# A Minibinder Against a Streptomyces CopY Family Regulator

The target is a CopY family transcriptional regulator from an unclassified Streptomyces, possibly a single domain of it. All structures and binding outcomes here are computed predictions, not measurements.

Target sequence: MADRTTGGAGHSRRRGRGALEAEMLGALRQASTPATVGWVQERLGGDLAYTTVMTILTRLHAKGAVVRERVGQSFQWTLISRGAP

Starting design: NNFFPASGLILTEDEKQFLKQALEELQNIDDYEEDEKHEITLDSLEVTTQYLKEHGNELYKKVKKMLEKLEKSKSYDDVYEFMDIIREILKQQ

The 93-residue binder meets the target mainly through two helices. On the first, Asp14 hydrogen-bonds to target Tyr50 and the backbone of target Phe75, while Phe18 lies against target Thr51 and Met54. On the second, Glu39 and Asp43 form salt bridges with target Arg17, Glu46 with target Arg59, and Glu54 with target Arg68.

Substitutions always refer to the binder. Each mutant is built from and compared with the reference, the best design so far.

## 1. Positions 14, 17 and 21

Asp14→Leu, Gln17→Phe and Gln21→Thr reduce predicted binding. All three original residues contact target Tyr50, and the mutant has no reliably modelled pose. Leucine cannot make aspartate's side-chain hydrogen bonds, a plausible but unisolated cause.

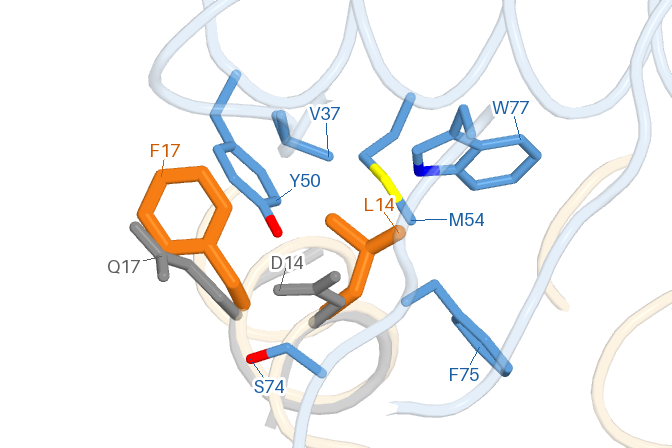
Asp14→Leu and Gln17→Phe overlaid on the reference pose near target Tyr50 and Phe75, with old side chains gray, new ones orange and target residues blue. Each close-up shows one of several predicted models, with close polar atoms joined by dashes; the discussion ignores those that don't recur across predictions.

## 2. Position 17

With Gln17→Arg alone, predicted affinity decreases sharply. The glutamine rests against target Tyr50, whereas the arginine mutant cannot be placed with confidence. Added positive charge may be unwelcome near an arginine-rich target, though the contacts do not establish this.

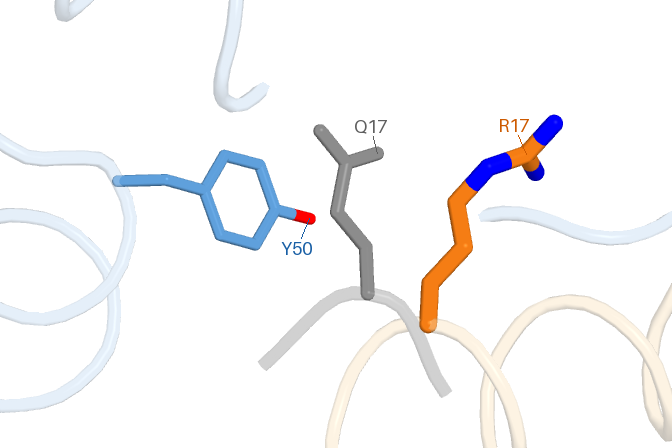
Gln17→Arg overlaid on the reference pose beside target Tyr50.

## 3. Positions 17, 18, 39 and 46

The mutant combining Gln17→Trp, Phe18→Tyr, Glu39→Trp and Glu46→Tyr scores far below the reference. Its binding mode is uncertain. Aromatic rings replace the acids paired with target Arg17 and Arg59, and the first helix gains bulk beside target Tyr50 and Met54; either could contribute.

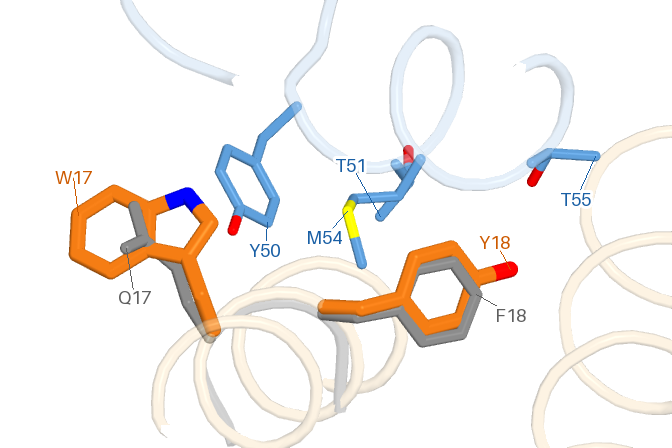
Phe18→Tyr and Gln17→Trp overlaid on the reference pose near target Tyr50, Thr51 and Met54.

## 4. Position 54

Glu54→Arg greatly reduces predicted binding. Reversing this second-helix charge removes the salt bridge to target Arg68, and no dependable pose remains. Repulsion between the two arginines is a likely explanation.

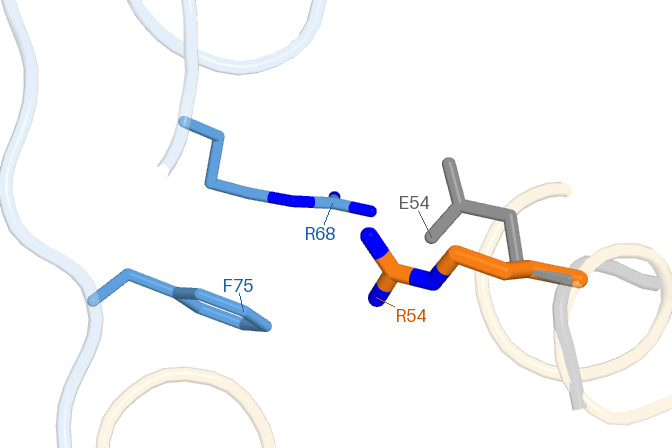
Glu54→Arg overlaid on the reference pose near target Arg68 and Phe75.

## 5. Positions 17, 18, 43 and 46

Predicted affinity decreases steeply with Gln17→Leu, Phe18→Tyr, Asp43→Leu and Glu46→Val. The complex is not confidently modelled. As in mutant 3, two acids facing target Arg17 and Arg59 disappear while position 18 gains a hydroxyl, so these effects remain entangled.

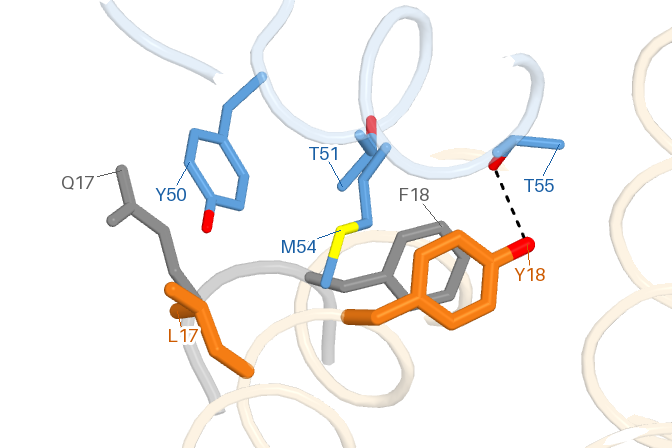
Phe18→Tyr and Gln17→Leu near target Tyr50, Thr51 and Met54.

## 6. Position 25

Glu25→Gln improves predicted binding and becomes the reference. This first-helix residue keeps its hydrogen bond and packing with target Thr51, which evidently need no charge. Elsewhere, binder Glu36 and Glu46 gain packing against target Arg14 and Arg59, respectively. The local contacts alone do not explain the improvement.

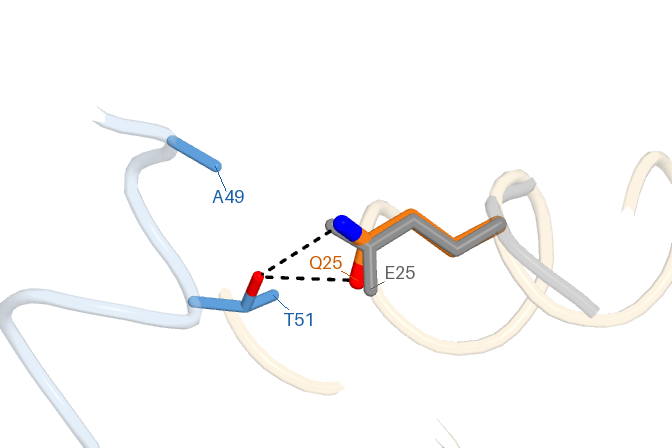
Glu25→Gln beside target Ala49 and Thr51.

## 7. Positions 15, 36 and 54

Together, Glu15→His, Glu36→Leu and Glu54→Asn score well below the reference. Binder Glu15 lies against target Phe75, while Glu36 and Glu54 pair with target Arg14 and Arg68. Losing three acids may weaken electrostatic attraction, but the mutant yields no trustworthy pose to inspect.

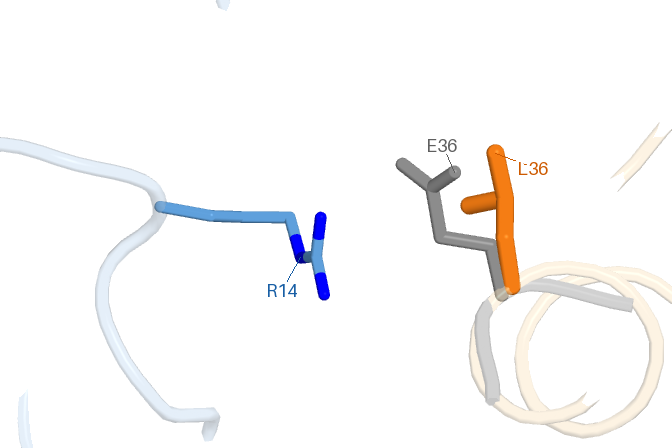
Glu36→Leu overlaid on the reference pose beside target Arg14.

## 8. Positions 13, 14, 35 and 36

Predicted binding is strongly reduced by Glu13→Asp, Asp14→Glu, Asp35→Glu and Glu36→Trp. No clear docking arrangement emerges. Three substitutions preserve charge but alter reach, which may matter in the hydrogen-bond network around binder Asp14. Tryptophan also removes a salt bridge to target Arg14.

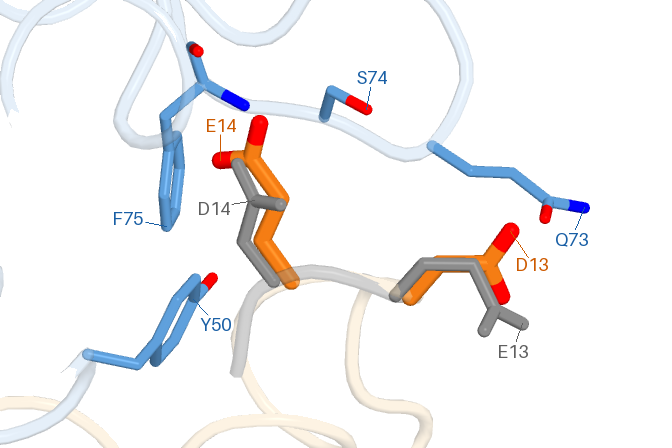
Asp14→Glu and Glu13→Asp overlaid on the reference pose near target Tyr50, Gln73, Ser74 and Phe75.

## 9. Positions 12, 20 and 43

With Thr12→Ile, Lys20→Arg and Asp43→Ser, predicted affinity increases greatly, and all three carry forward. In the loop before the first helix, isoleucine retains threonine's contacts with target Arg70, Gln73 and Phe75 and adds Ser74. Binder Asp14 gains packing against target Met54 and Phe75.

Binder Ser43 still touches target Thr55 but gives up aspartate's salt bridges to target Arg17 and Arg59. Position 20 has no persistent contact before or after. A snugger nonpolar fit around target Phe75 may explain the gain, although no substitution is tested alone.

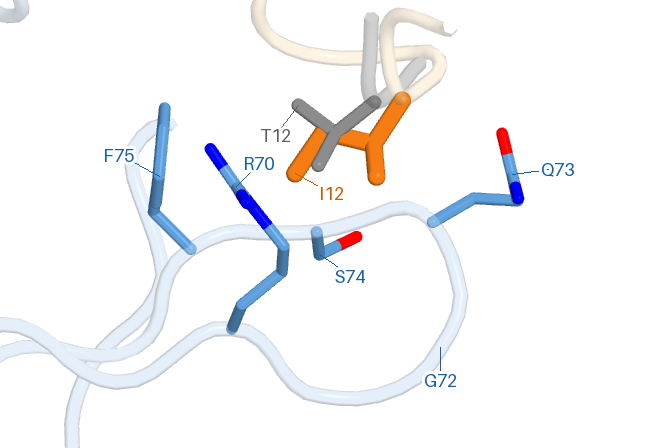
Thr12→Ile beside target Arg70, Gln73, Ser74 and Phe75.

## 10. Position 51

Tyr51→Asn scores far below the reference. The second-helix tyrosine rests against target Phe75, and without it the binder's placement becomes uncertain. A small polar amide probably cannot replace the ring's broad packing surface.

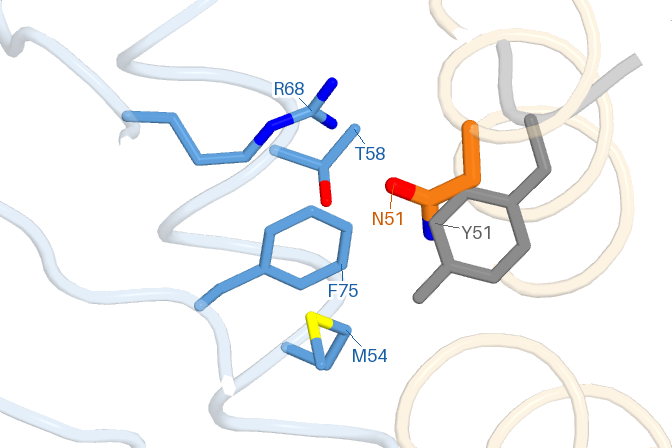
Tyr51→Asn overlaid on the reference pose near target Met54 and Phe75.

## 11. Position 35

Asp35→Tyr leaves predicted binding essentially unchanged, and the reference stands. Neither side chain makes lasting contact with the target, which probably explains the tolerance for such different chemistry.

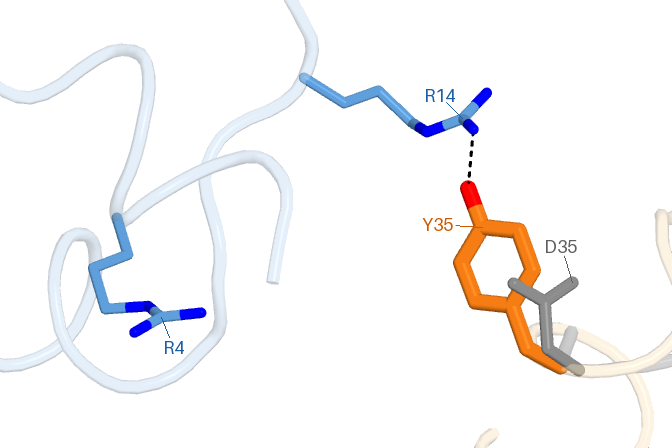
Asp35→Tyr with target Arg4 and Arg14.

## 12. Position 13

Glu13→Ser scores level with the reference and is not retained. Serine preserves the backbone hydrogen bonds to target Gln73 and adds one through its side chain, without evident benefit. This position seems to work mainly through its backbone.

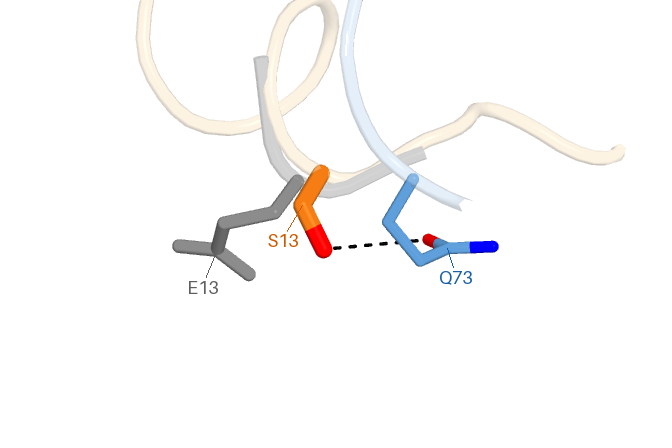
Glu13→Ser beside target Gln73.

## 13. Positions 17, 42, 50 and 51

Predicted binding is improved by Gln17→Arg, Leu42→Lys, Gln50→Val and Tyr51→Trp, giving a new reference. Binder Trp51 reaches target Met54 as well as Phe75, so its larger ring is a plausible contributor. Binder Val50 only grazes target Thr58, as glutamine did, and Lys42 brings a potentially repulsive charge near target Arg59.

Binder Arg17 keeps the contact with target Tyr50. The same substitution alone sharply lowered predicted binding in mutant 2, so its effect appears to depend on the surrounding sequence.

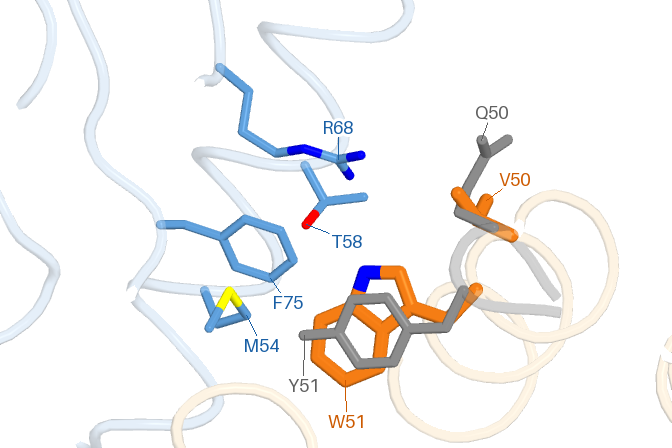
Tyr51→Trp and Gln50→Val near target Met54, Thr58 and Phe75.

## 14. Positions 12, 14, 18 and 42

Ile12→Val, Asp14→Glu, Phe18→Ile and Lys42→Gln cause a large decrease in predicted affinity. Binder Val12 trades contact with target Ser74 for Arg70. Binder Glu14 keeps several hydrogen bonds but loses its backbone bond to target Tyr50 and its packing against Met54 and Phe75, while Ile18 additionally touches target Tyr50.

The salt bridge from binder Glu15 to target Arg70 and the hydrogen bond from binder Gln25 to target Thr51 also vanish. A poorer fit of the first helix seems to outweigh removing the positive charge near target Arg59.

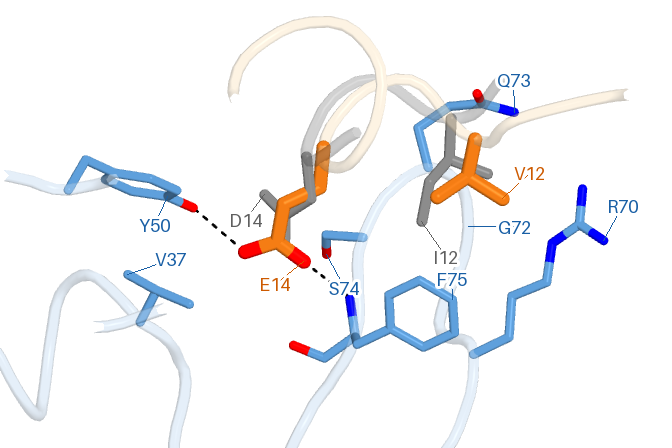
Asp14→Glu and Ile12→Val near target Tyr50, Arg70, Ser74 and Phe75.

## 15. Positions 14, 17 and 21

The mutant carrying Asp14→Ser, Arg17→Ser and Gln21→Arg scores below the reference. Binder Ser17 and Arg21 still touch target Tyr50. Binder Ser14, however, loses the side-chain hydrogen bonds to target Tyr50 and the Phe75 backbone, bonding to the Gln73 backbone instead. Serine may be too short to span the original partners. Binder Gln25 also loses its bond to target Thr51.

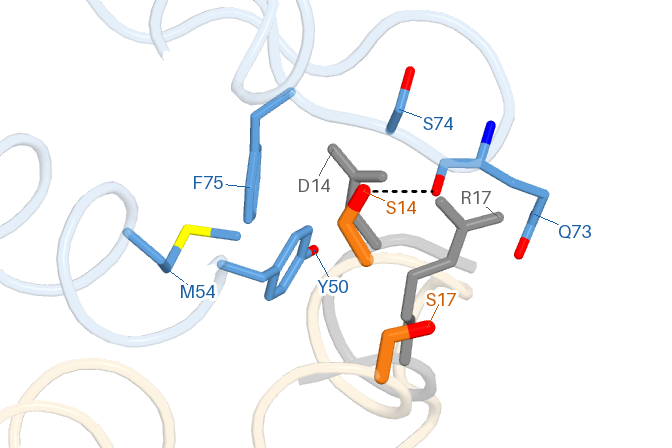
Asp14→Ser and Arg17→Ser near target Tyr50, Gln73 and Phe75.

## 16. Positions 11, 14, 15 and 22

Leu11→Met, Asp14→Asn, Glu15→Pro and Ala22→Lys markedly reduce predicted binding. The pose is unresolved. Asparagine removes the charge from the Asp14 network, while proline eliminates the salt bridge to target Arg70 and may distort the helix. The original residues at 11 and 22 only brush the target.

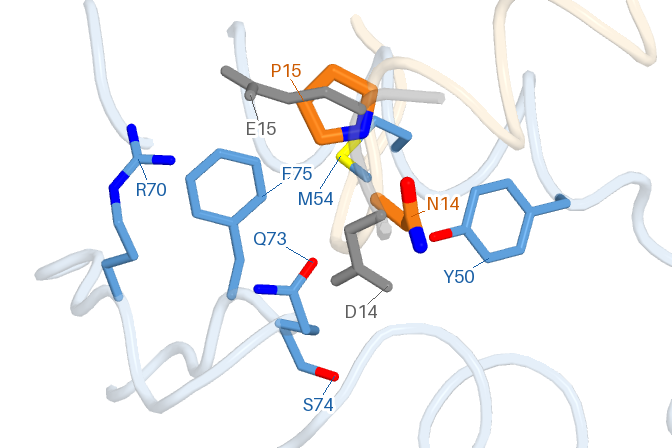
Asp14→Asn and Glu15→Pro overlaid on the reference pose near target Tyr50, Arg70 and Phe75.

## 17. Positions 13, 14, 18 and 39

With Glu13→Arg, Asp14→Glu, Phe18→Lys and Glu39→Lys, predicted affinity decreases substantially. No convincing complex is obtained. One lysine replaces the ring against target Met54, and another replaces an acid now paired with target Arg59. Lost packing and charge repulsion could both contribute, as could lengthening residue 14.

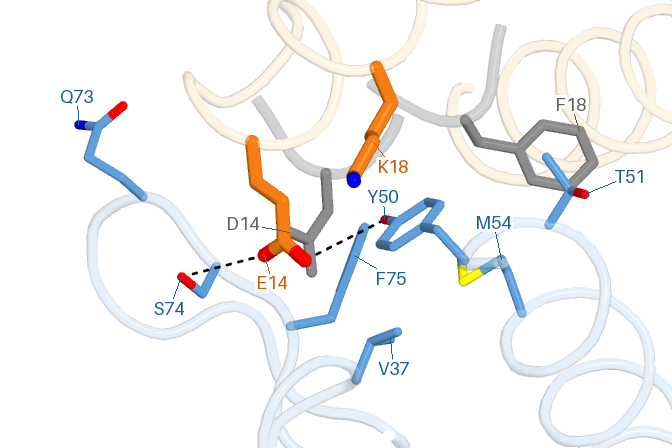
Asp14→Glu and Phe18→Lys near target Tyr50, Met54 and Phe75.

## 18. Position 21

Predicted binding is about the same with Gln21→Met, which is not adopted. Methionine lies against target Tyr50 just as glutamine does, suggesting that this contact needs no amide.

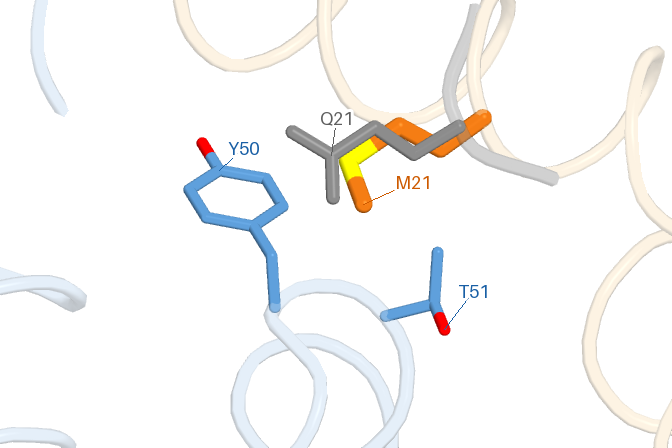
Gln21→Met beside target Tyr50 and Thr51.

## 19. Positions 21, 25 and 66

Gln21→Ala, Gln25→Glu and Met66→Ile score on a par with the reference, which stays. Binder Ala21 loses contact with target Tyr50, Glu25 keeps the hydrogen bond to target Thr51, and position 66 on the third helix has no sustained contact. Mutant 6 is thus reversed without evident cost, so glutamine's advantage may depend on context.

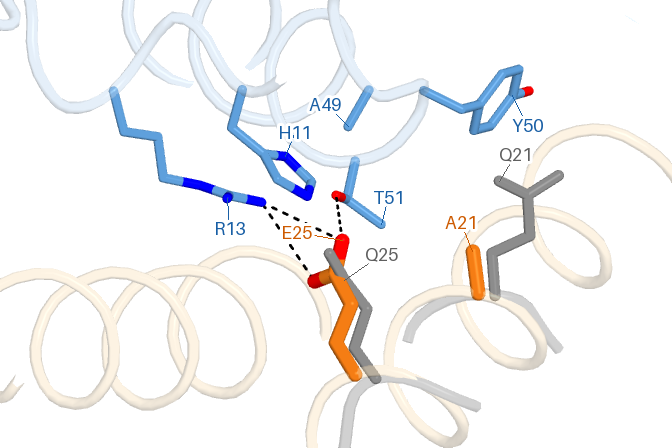
Gln25→Glu and Gln21→Ala near target Tyr50 and Thr51.

## The final design

Mutant 13 is the best overall, with a confidently modelled interface and predicted binding far above the start. It carries Thr12→Ile, Gln17→Arg, Lys20→Arg, Glu25→Gln, Leu42→Lys, Asp43→Ser, Gln50→Val and Tyr51→Trp.

Final sequence: NNFFPASGLILIEDEKRFLRQALEQLQNIDDYEEDEKHEITKSSLEVTTVWLKEHGNELYKKVKKMLEKLEKSKSYDDVYEFMDIIREILKQQ

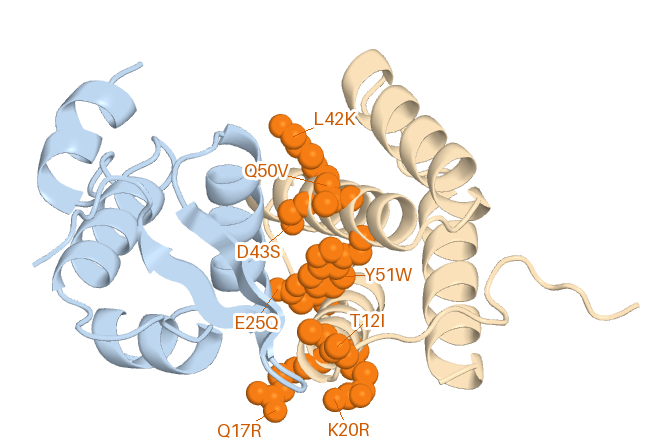
The final complex, with the target pale blue, the binder pale orange and side chains that differ from the start as orange spheres.

## What this target wants

The predictions favor nonpolar packing around target Met54 and Phe75, supplied by binder Ile12, Phe18 and a large aromatic at 51. They also favor aspartate at 14, bridging target Tyr50 and the Phe75 backbone. Every mutant replacing it has reduced predicted binding, though each carries other substitutions.

Acids at binder positions 15, 39, 46 and 54 complement target Arg70, Arg59 and Arg68, with the clearest evidence at 54. Position 43 can do without its acid, and position 25 accepts either glutamine or glutamate as a partner for target Thr51. Positions 13, 21 and 35 show latitude.

The predictions argue against reversing the charge at 54, placing a small polar residue at 51, changing the length or charge of residue 14, and removing several arginine-facing acids at once.